Biochemist: What is the starting design, and how does it sit? The target is a DUF6898 domain-containing protein from Alphaproteobacteria: MNYAPDTGRGAGQPVRLGEVLFEFSAVGNSVKVCAVDTDTLVEATIFGPVSAGEPALRHAALQKLRYVLRKKQAEADTNKRLYA

The binder is an antibody Fv: VH: QVQLTESGPGLVAPSQSLSITCTVSGFPLRIAIVHWVRQPPGKGLEWLVVIRPYDSTSYNSALKSRLSISKDNSKSQVFLKMNSLQTDDTAMYYCARATTLKYWGQGTTLTVSS VL: DIELTQSPATLSVTPGDSVSLSCRASQSISDYLHWYQQKSHESPRLLIKYANELLSGIPSRFSGSGSGTDFTLSINSVETEDFGMYFCQQNKDYPYTFGGGTKLEIK

In silico complex, binder last:
Amino acid sequence: MNYAPDTGRGAGQPVRLGEVLFEFSAVGNSVKVCAVDTDTLVEATIFGPVSAGEPALRHAALQKLRYVLRKKQAEADTNKRLYA
Amino acid sequence: QVQLTESGPGLVAPSQSLSITCTVSGFPLRIAIVHWVRQPPGKGLEWLVVIRPYDSTSYNSALKSRLSISKDNSKSQVFLKMNSLQTDDTAMYYCARATTLKYWGQGTTLTVSS
Amino acid sequence: DIELTQSPATLSVTPGDSVSLSCRASQSISDYLHWYQQKSHESPRLLIKYANELLSGIPSRFSGSGSGTDFTLSINSVETEDFGMYFCQQNKDYPYTFGGGTKLEIK
Repeated sequence: MNYAPDTGRGAGQPVRLGEVLFEFSAVGNSVKVCAVDTDTLVEATIFGPVSAGEPALRHAALQKLRYVLRKKQAEADTNKRLYA
Repeated sequence: QVQLTESGPGLVAPSQSLSITCTVSGFPLRIAIVHWVRQPPGKGLEWLVVIRPYDSTSYNSALKSRLSISKDNSKSQVFLKMNSLQTDDTAMYYCARATTLKYWGQGTTLTVSS
Repeated sequence: DIELTQSPATLSVTPGDSVSLSCRASQSISDYLHWYQQKSHESPRLLIKYANELLSGIPSRFSGSGSGTDFTLSINSVETEDFGMYFCQQNKDYPYTFGGGTKLEIK
């Protein structure tokens, strides 16, 4: 059976996440936010000012996590095509 | 390699309690989501319960009064307990991981019989 | 709880036939509908997630469609290894629920 190319997934397409864990910690005058996708266990970290507030910090961490996951999926799809 | 393995007593008398263990490997249990699902012989699948990071849980309400889930992150084990067993609790019991239940154990059979 | 009704209960087909399996939800679940295959004495195997996303390693003859309450799993040119049970499952709300299954069997 032939390798099927993934034509529906390119750079910039959003990826689905499982439940996401957030850990907030103080680092000097900033907040470190680590987001972990519980399905893939991929992590992303951001730093932001305390004044941004928790919702904005969560949003930023989620955006970075989606970006990291999208890059990992794009790299995996390229490797499949090259080694099919 | 993500692996889940169930283990349990096999045969239990009515009115007694079930205790089954899901042992996991290939991922840190602390940050994972693990479900229990059962399947009576020749029948469909019934979702029972989930445990999440921080020991957050959600139970199937039809069974909640009889179910308890817990875990030991250091041993990579999830525990399911069920009280007041009856013959219709006879089923294959699976643990599964992820939001979409992508990873499944092989299951462990529980028979509730005199 | 969200009920999932699968039809038909049994499909008897010859290898090479194309088939469609139906799953209907009692309320809208958007695209939070997933399809599993289960062969005798095996654990369920996730085939399609979120209505139409085929998992890696699943043959391209499998496809899914639908949104809201009506969903379809299609198998183009059934092969002998495809016979078994097929379940749909929703994760829109707790409790997660499964359909009653469709048995795909050889005619």

Structural biologist: All structures and outcomes here are computed, and none has been checked at the bench. H: and L: mark the heavy and light chains, each numbered sequentially; target residues have no prefix. CDR-H1 and CDR-H2 cover the strand residues L21 and L41, with salt bridges to E19 and E23. CDR-H3 meets the loop at D39, and the light chain gathers around R16. This design is our initial reference.

Biochemist: What does E to D at position 53 of the light chain do?

Structural biologist: L:E53 forms a salt bridge with R16. Predicted affinity is essentially unchanged, so the reference stays. The pose shifts and L:D53 pairs with R9, perhaps trading one ion pair for a comparable one.

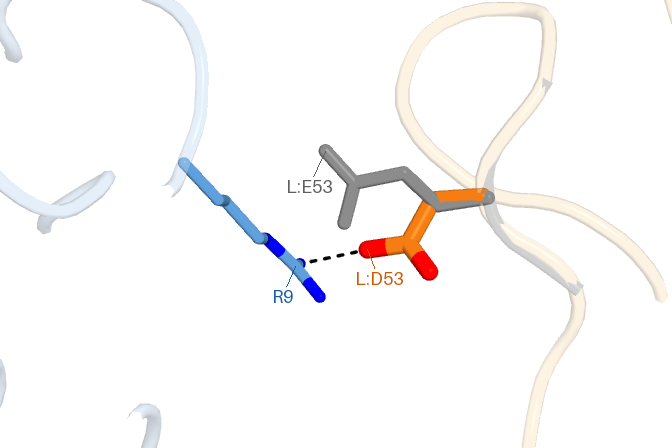
L:E53D near R9, with the old binder laid onto the new pose; old side chains are gray, new ones orange and target residues blue. Throughout, dashed lines are the polar contacts of just the one model drawn; the description keeps to bonds found in a majority of the models.

Biochemist: And Y to D at light-chain position 50?

Structural biologist: L:Y50 rests against R16. The change is predicted to weaken binding greatly, and no reliable pose emerges. An acid might seem a natural partner for arginine, but the ring's broad face probably matters more.

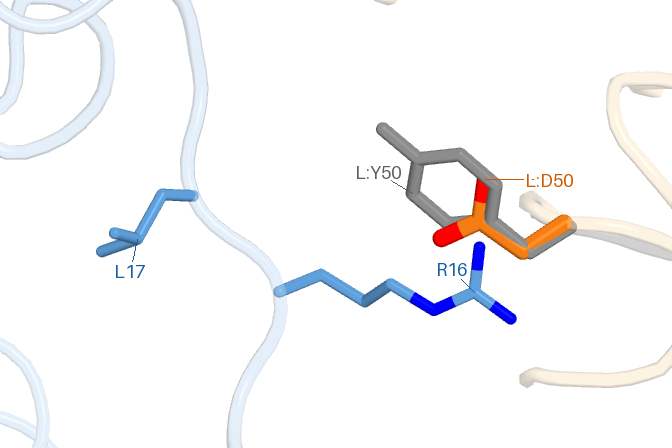
L:Y50D laid onto the reference pose, with R16 and L17.

Biochemist: What about T to G at heavy-chain position 99?

Structural biologist: H:T99 hydrogen-bonds to D39 through both backbone and side chain. The change is expected to enhance affinity, and this mutant becomes the reference. Glycine keeps only the backbone bond, and the H:R52 salt bridge to E19 disappears too. The contacts don't explain the gain; possibly threonine's branched side chain is cramped here.

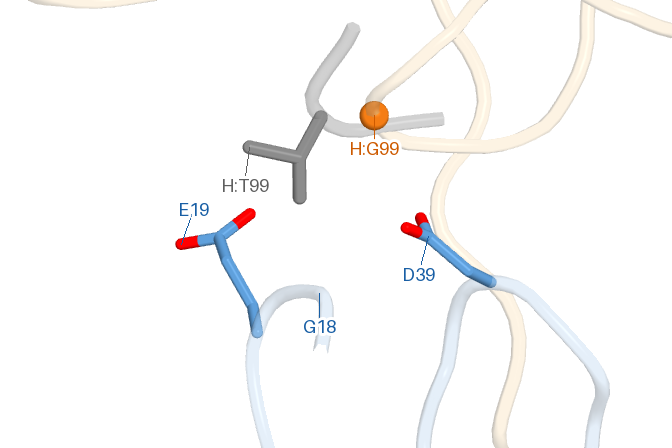
H:T99G with G18, E19 and D39.

Biochemist: How does R to H at heavy-chain position 30 fare?

Structural biologist: H:R30 makes a salt bridge with E23. By the model, this mutant is less likely to bind. Histidine finds no lasting contact, presumably because it is shorter and mostly uncharged.

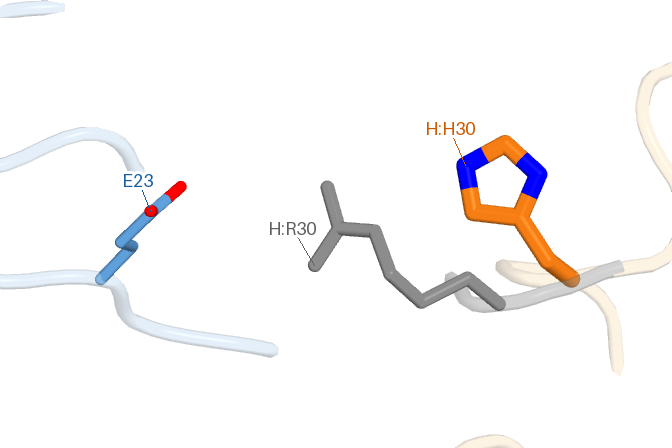
H:R30H with E23.

Biochemist: Suppose the heavy chain takes I to V at position 31 and G to S at position 99.

Structural biologist: H:I31 lies against L21 and L41, while H:G99 has its backbone bond to D39. The pair is predicted to strengthen binding, and both changes enter the reference. Valine touches L21 and V36, and serine restores a side-chain hydrogen bond to D39 without threonine's methyl group. Either could be responsible.

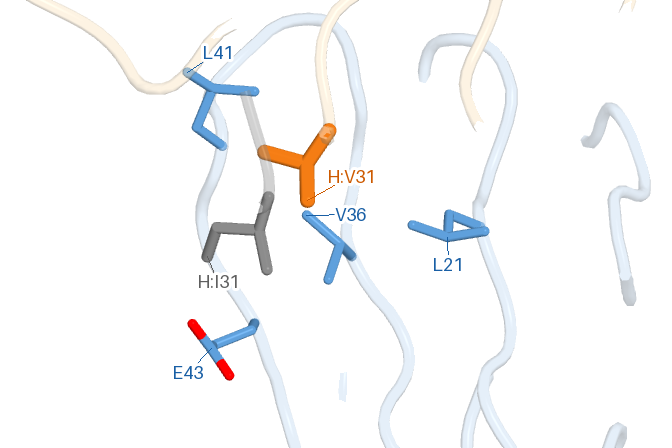
H:I31V with L21, V36, L41 and E43.

Biochemist: What happens with Y to F at heavy-chain position 54?

Structural biologist: In the reference, H:Y54 touches L21 and hydrogen-bonds to E23. Predicted affinity decreases. Phenylalanine still covers L21, and contacts appear between H:P28 and L41 and between L:Y94 and E19. These apparently cannot make up for losing the hydroxyl's bond to E23.

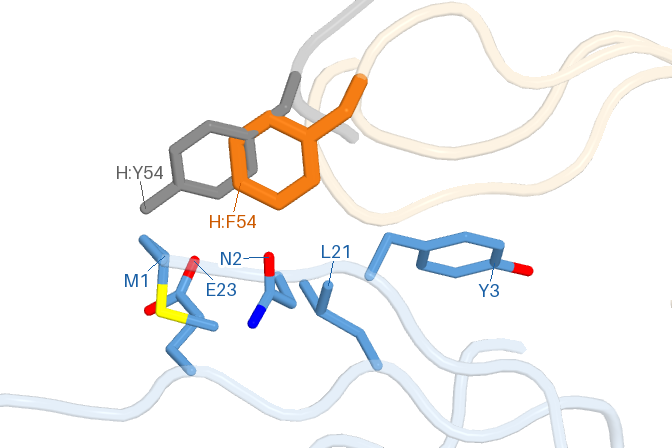
H:Y54F with M1, N2, Y3, L21 and E23.

Biochemist: And S to T at heavy-chain position 99, with Y to S at light-chain position 32?

Structural biologist: H:S99 bonds twice to D39, and L:Y32 just grazes R16. Together the changes are predicted to impair binding. Threonine keeps both bonds, while L:S32 loses touch with the target. H:P28 gains contact with L41, and H:R97 a bond to the T38 backbone. Crowding by threonine would fit the glycine result, but the lost tyrosine could also matter.

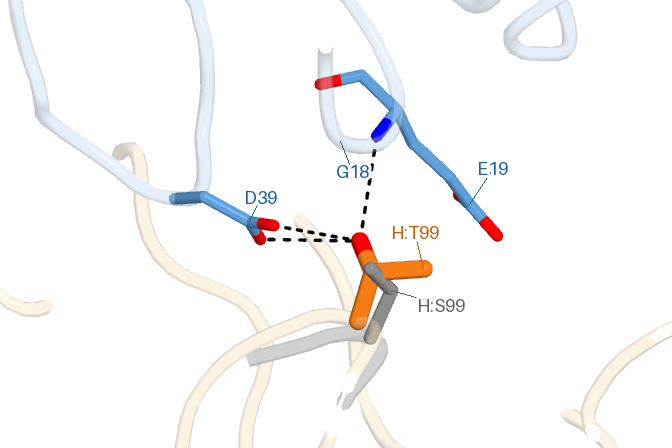
H:S99T with G18, E19 and D39.

Biochemist: What does R to I at heavy-chain position 97 do?

Structural biologist: H:R97 hydrogen-bonds to the D39 backbone and leans on L41. The change is expected to reduce affinity sharply, and the model cannot place the antibody with confidence. Arginine probably serves two purposes, with a long nonpolar stem and a hydrogen-bonding tip; isoleucine has neither the reach nor the donors.

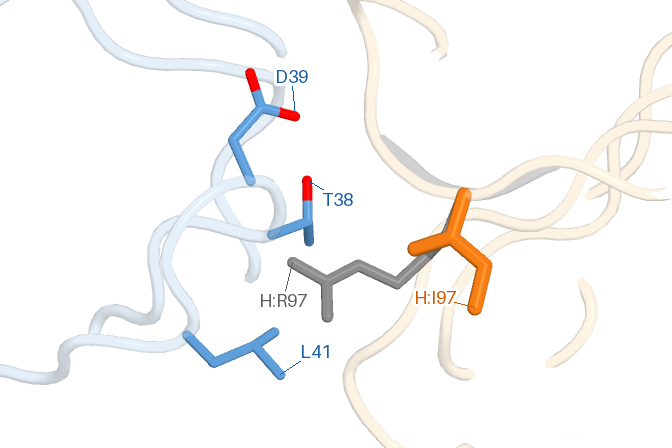
H:R97I laid onto the reference pose, with T38, D39 and L41.

Biochemist: What about Y to W at both positions 50 and 96 of the light chain?

Structural biologist: L:Y50 sits against R16, whereas L:Y96 has no consistent target contact. This mutant is far less likely to bind, by the model. L:W50 still meets R16 and L:W96 makes no stable contact, but L:Y94 loses a hydrogen bond it makes to E19 in the reference. Either larger ring might disturb the neighboring loops.

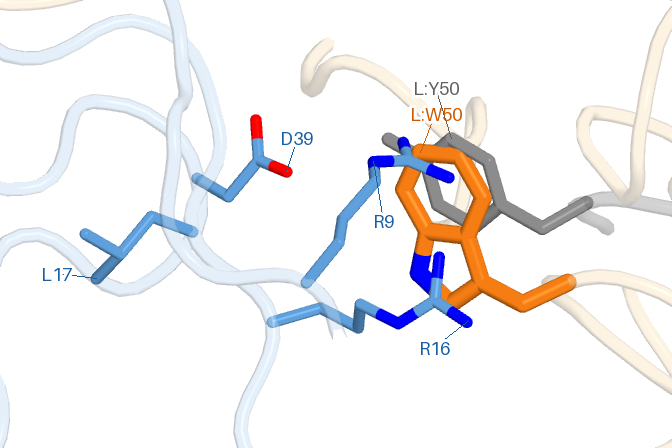
L:Y50W with R9, R16, L17 and D39.

Biochemist: And A to R at heavy-chain position 98?

Structural biologist: H:A98 nestles against D39. The change is predicted to weaken binding. Arginine keeps that contact and bonds to the D39 backbone, while H:P28 reaches L41 and H:R97 bonds to the T38 backbone. The added contacts don't account for the loss; a large side chain beside H:R97 may bring crowding or charge repulsion.

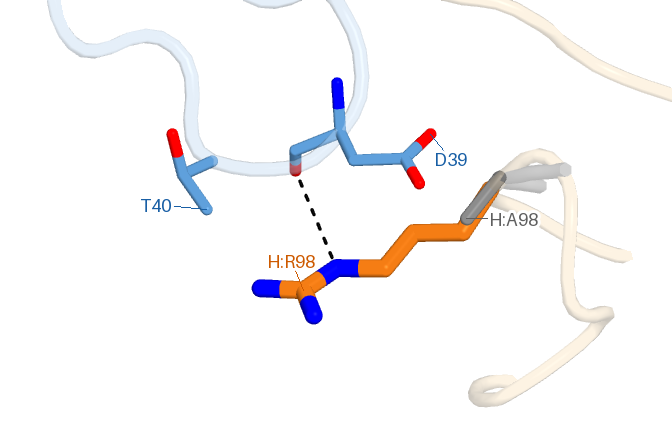
H:A98R with D39 and T40.

Biochemist: Does K to E at heavy-chain position 102 matter?

Structural biologist: H:K102 has no persistent contact with the target. Predicted affinity stays about level, and the reference is retained. Glutamate makes no contact either, so the charge reversal is probably too remote to matter.

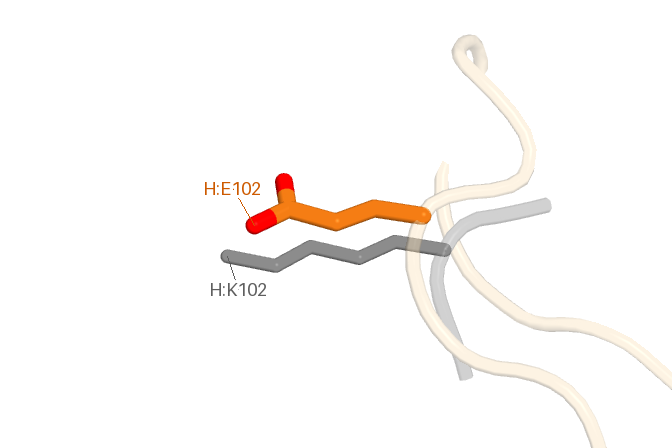
H:K102E, with no target residue near enough to draw.

Biochemist: How about I to L at heavy-chain position 33?

Structural biologist: H:I33 lies against E19 and T38. Predicted affinity increases, and this mutant takes over as the reference. Leucine touches the same two residues, so the contacts alone offer no explanation. Branching farther from the backbone may let it fit more comfortably.

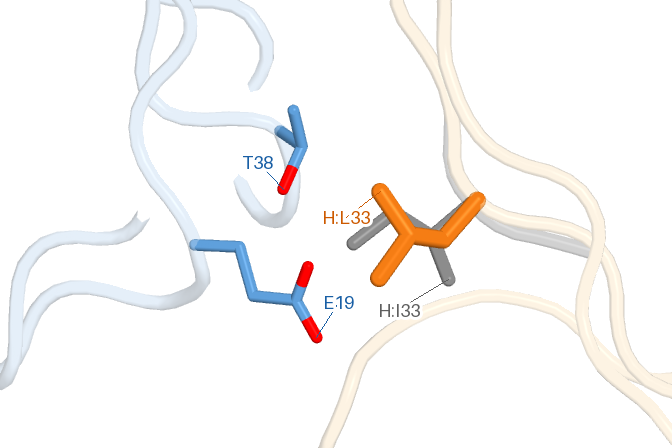
H:I33L with E19 and T38, the old binder laid onto the new pose.

Biochemist: Take F to I at position 27 and P to M at position 53, both in the heavy chain.

Structural biologist: H:F27 contacts L41, and H:P53 contacts L21. The pair is predicted to impair binding severely. The replacements keep those partners and H:R97 gains a bond to the T38 backbone, but H:V31 and H:Y54 both come away from L21. Methionine may displace its neighbors or loosen a loop that proline stiffened, though losing the phenylalanine ring could contribute.

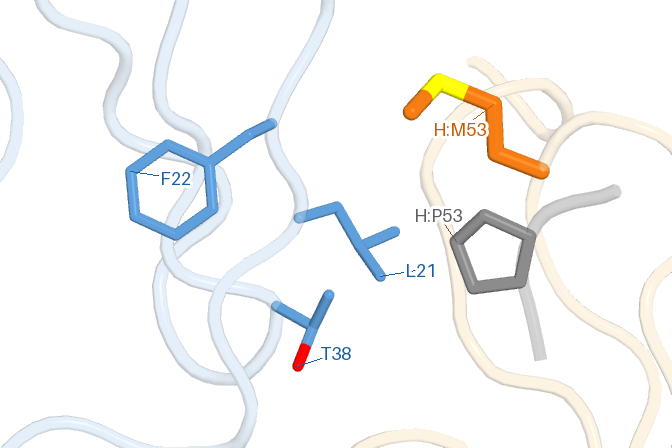
H:P53M with L21, F22 and T38.

Biochemist: What of L to A at position 33 with Y to K at position 54, again in the heavy chain?

Structural biologist: H:L33 touches E19 and T38; H:Y54 covers L21 and E23 and hydrogen-bonds to the latter. The changes are expected to reduce affinity greatly. Alanine only brushes T38, and lysine skims Y3, F22 and E23 without forming a salt bridge. Although H:P53 now reaches T38, the combined loss of packing probably dominates.

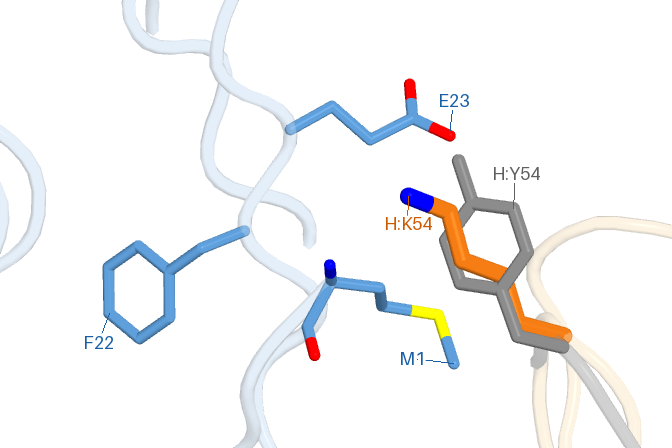
H:Y54K with M1, F22 and E23, the old binder laid onto the new pose.

Biochemist: And S to N at heavy-chain position 99?

Structural biologist: H:S99 holds D39 through backbone and hydroxyl. Predicted affinity decreases. Asparagine keeps the backbone bond and presses against G18 and D39, but the side-chain bond is gone. Since glycine does well without that bond, extra bulk seems the likelier cause.

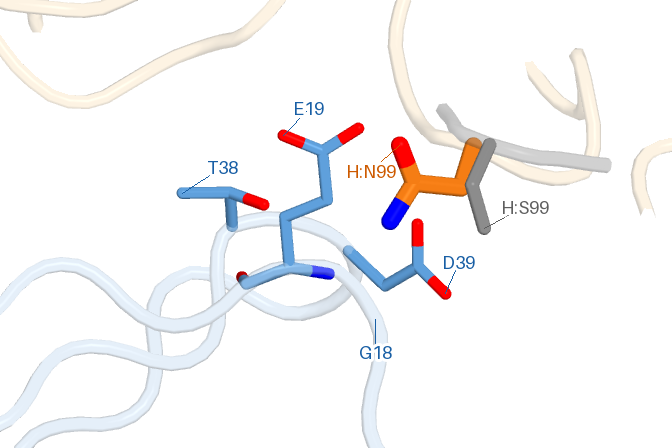
H:S99N with G18, E19, T38 and D39.

Biochemist: What does R to K at heavy-chain position 30 do?

Structural biologist: H:R30 pairs with E23. The change is predicted to weaken binding. Lysine keeps the charge but makes no lasting contact; H:F27 and H:R97 also lose L41, and H:V31 loses V36. Taken with histidine, this suggests that arginine's reach and forked tip anchor the loop.

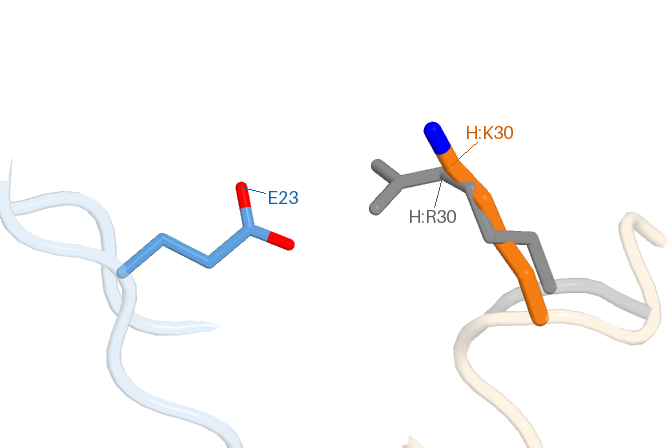
H:R30K with E23.

Biochemist: And S to E at heavy-chain position 99, with Y to L at light-chain position 50?

Structural biologist: H:S99 bonds to D39, and L:Y50 lies against R16. By the model, this mutant is much less likely to bind, and it settles into no dependable pose. Glutamate would put bulk and negative charge beside D39, while leucine removes the ring at R16. Their effects cannot be separated.

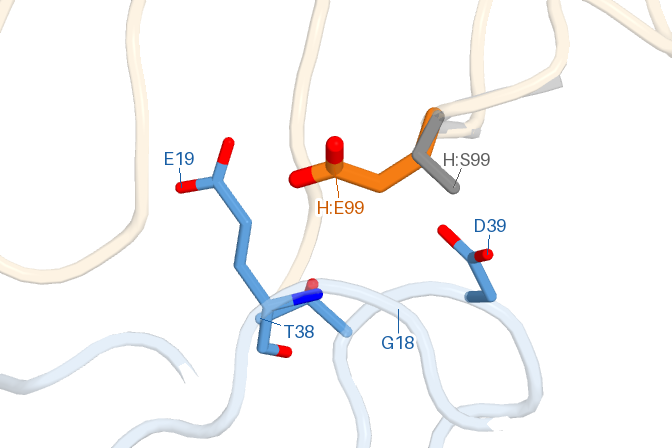
H:S99E laid onto the reference pose, with G18, E19, T38 and D39.

Biochemist: Which design comes out best overall?

Structural biologist: The one carrying H:V31, H:L33 and H:S99. It is predicted to bind far better than the start, with a moderately confident interface. Its sequence is: VH: QVQLTESGPGLVAPSQSLSITCTVSGFPLRVALVHWVRQPPGKGLEWLVVIRPYDSTSYNSALKSRLSISKDNSKSQVFLKMNSLQTDDTAMYYCARASTLKYWGQGTTLTVSS VL: DIELTQSPATLSVTPGDSVSLSCRASQSISDYLHWYQQKSHESPRLLIKYANELLSGIPSRFSGSGSGTDFTLSINSVETEDFGMYFCQQNKDYPYTFGGGTKLEIK

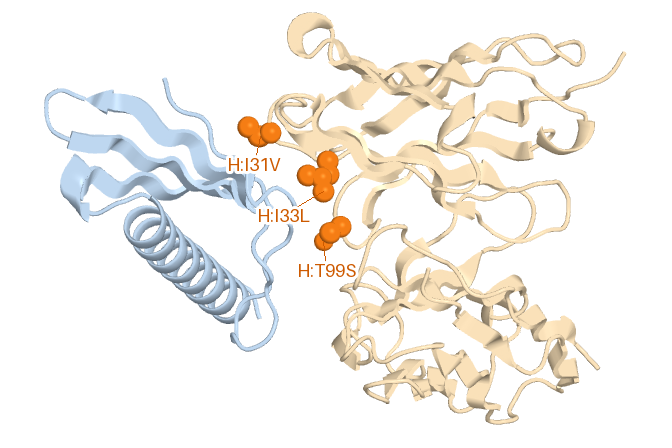
The final complex, with the target pale blue, the binder pale orange and side chains that differ from the start as orange spheres.

Biochemist: So what does this target want from a binder?

Structural biologist: The predictions favor nonpolar cover over L21, V36 and L41, supplied by H:F27, H:P28, H:V31 and H:P53, with leucine at H:33 against E19 and T38. Around that patch, E23 prefers arginine at H:30 and tyrosine at H:54, while E19 is held by H:R52, whose salt bridge is present in the final design, and by L:Y94. The D39 loop suits arginine at H:97 and small residues at H:98 and H:99. R16 favors tyrosine at L:50, flanked by the acids L:D31 and L:E53.

The predictions argue against bulk beside D39, replacing the arginines at H:30 and H:97, and dropping the hydroxyl of H:Y54. They also discourage trading a well-seated tyrosine for a charged residue merely because an opposite charge lies nearby.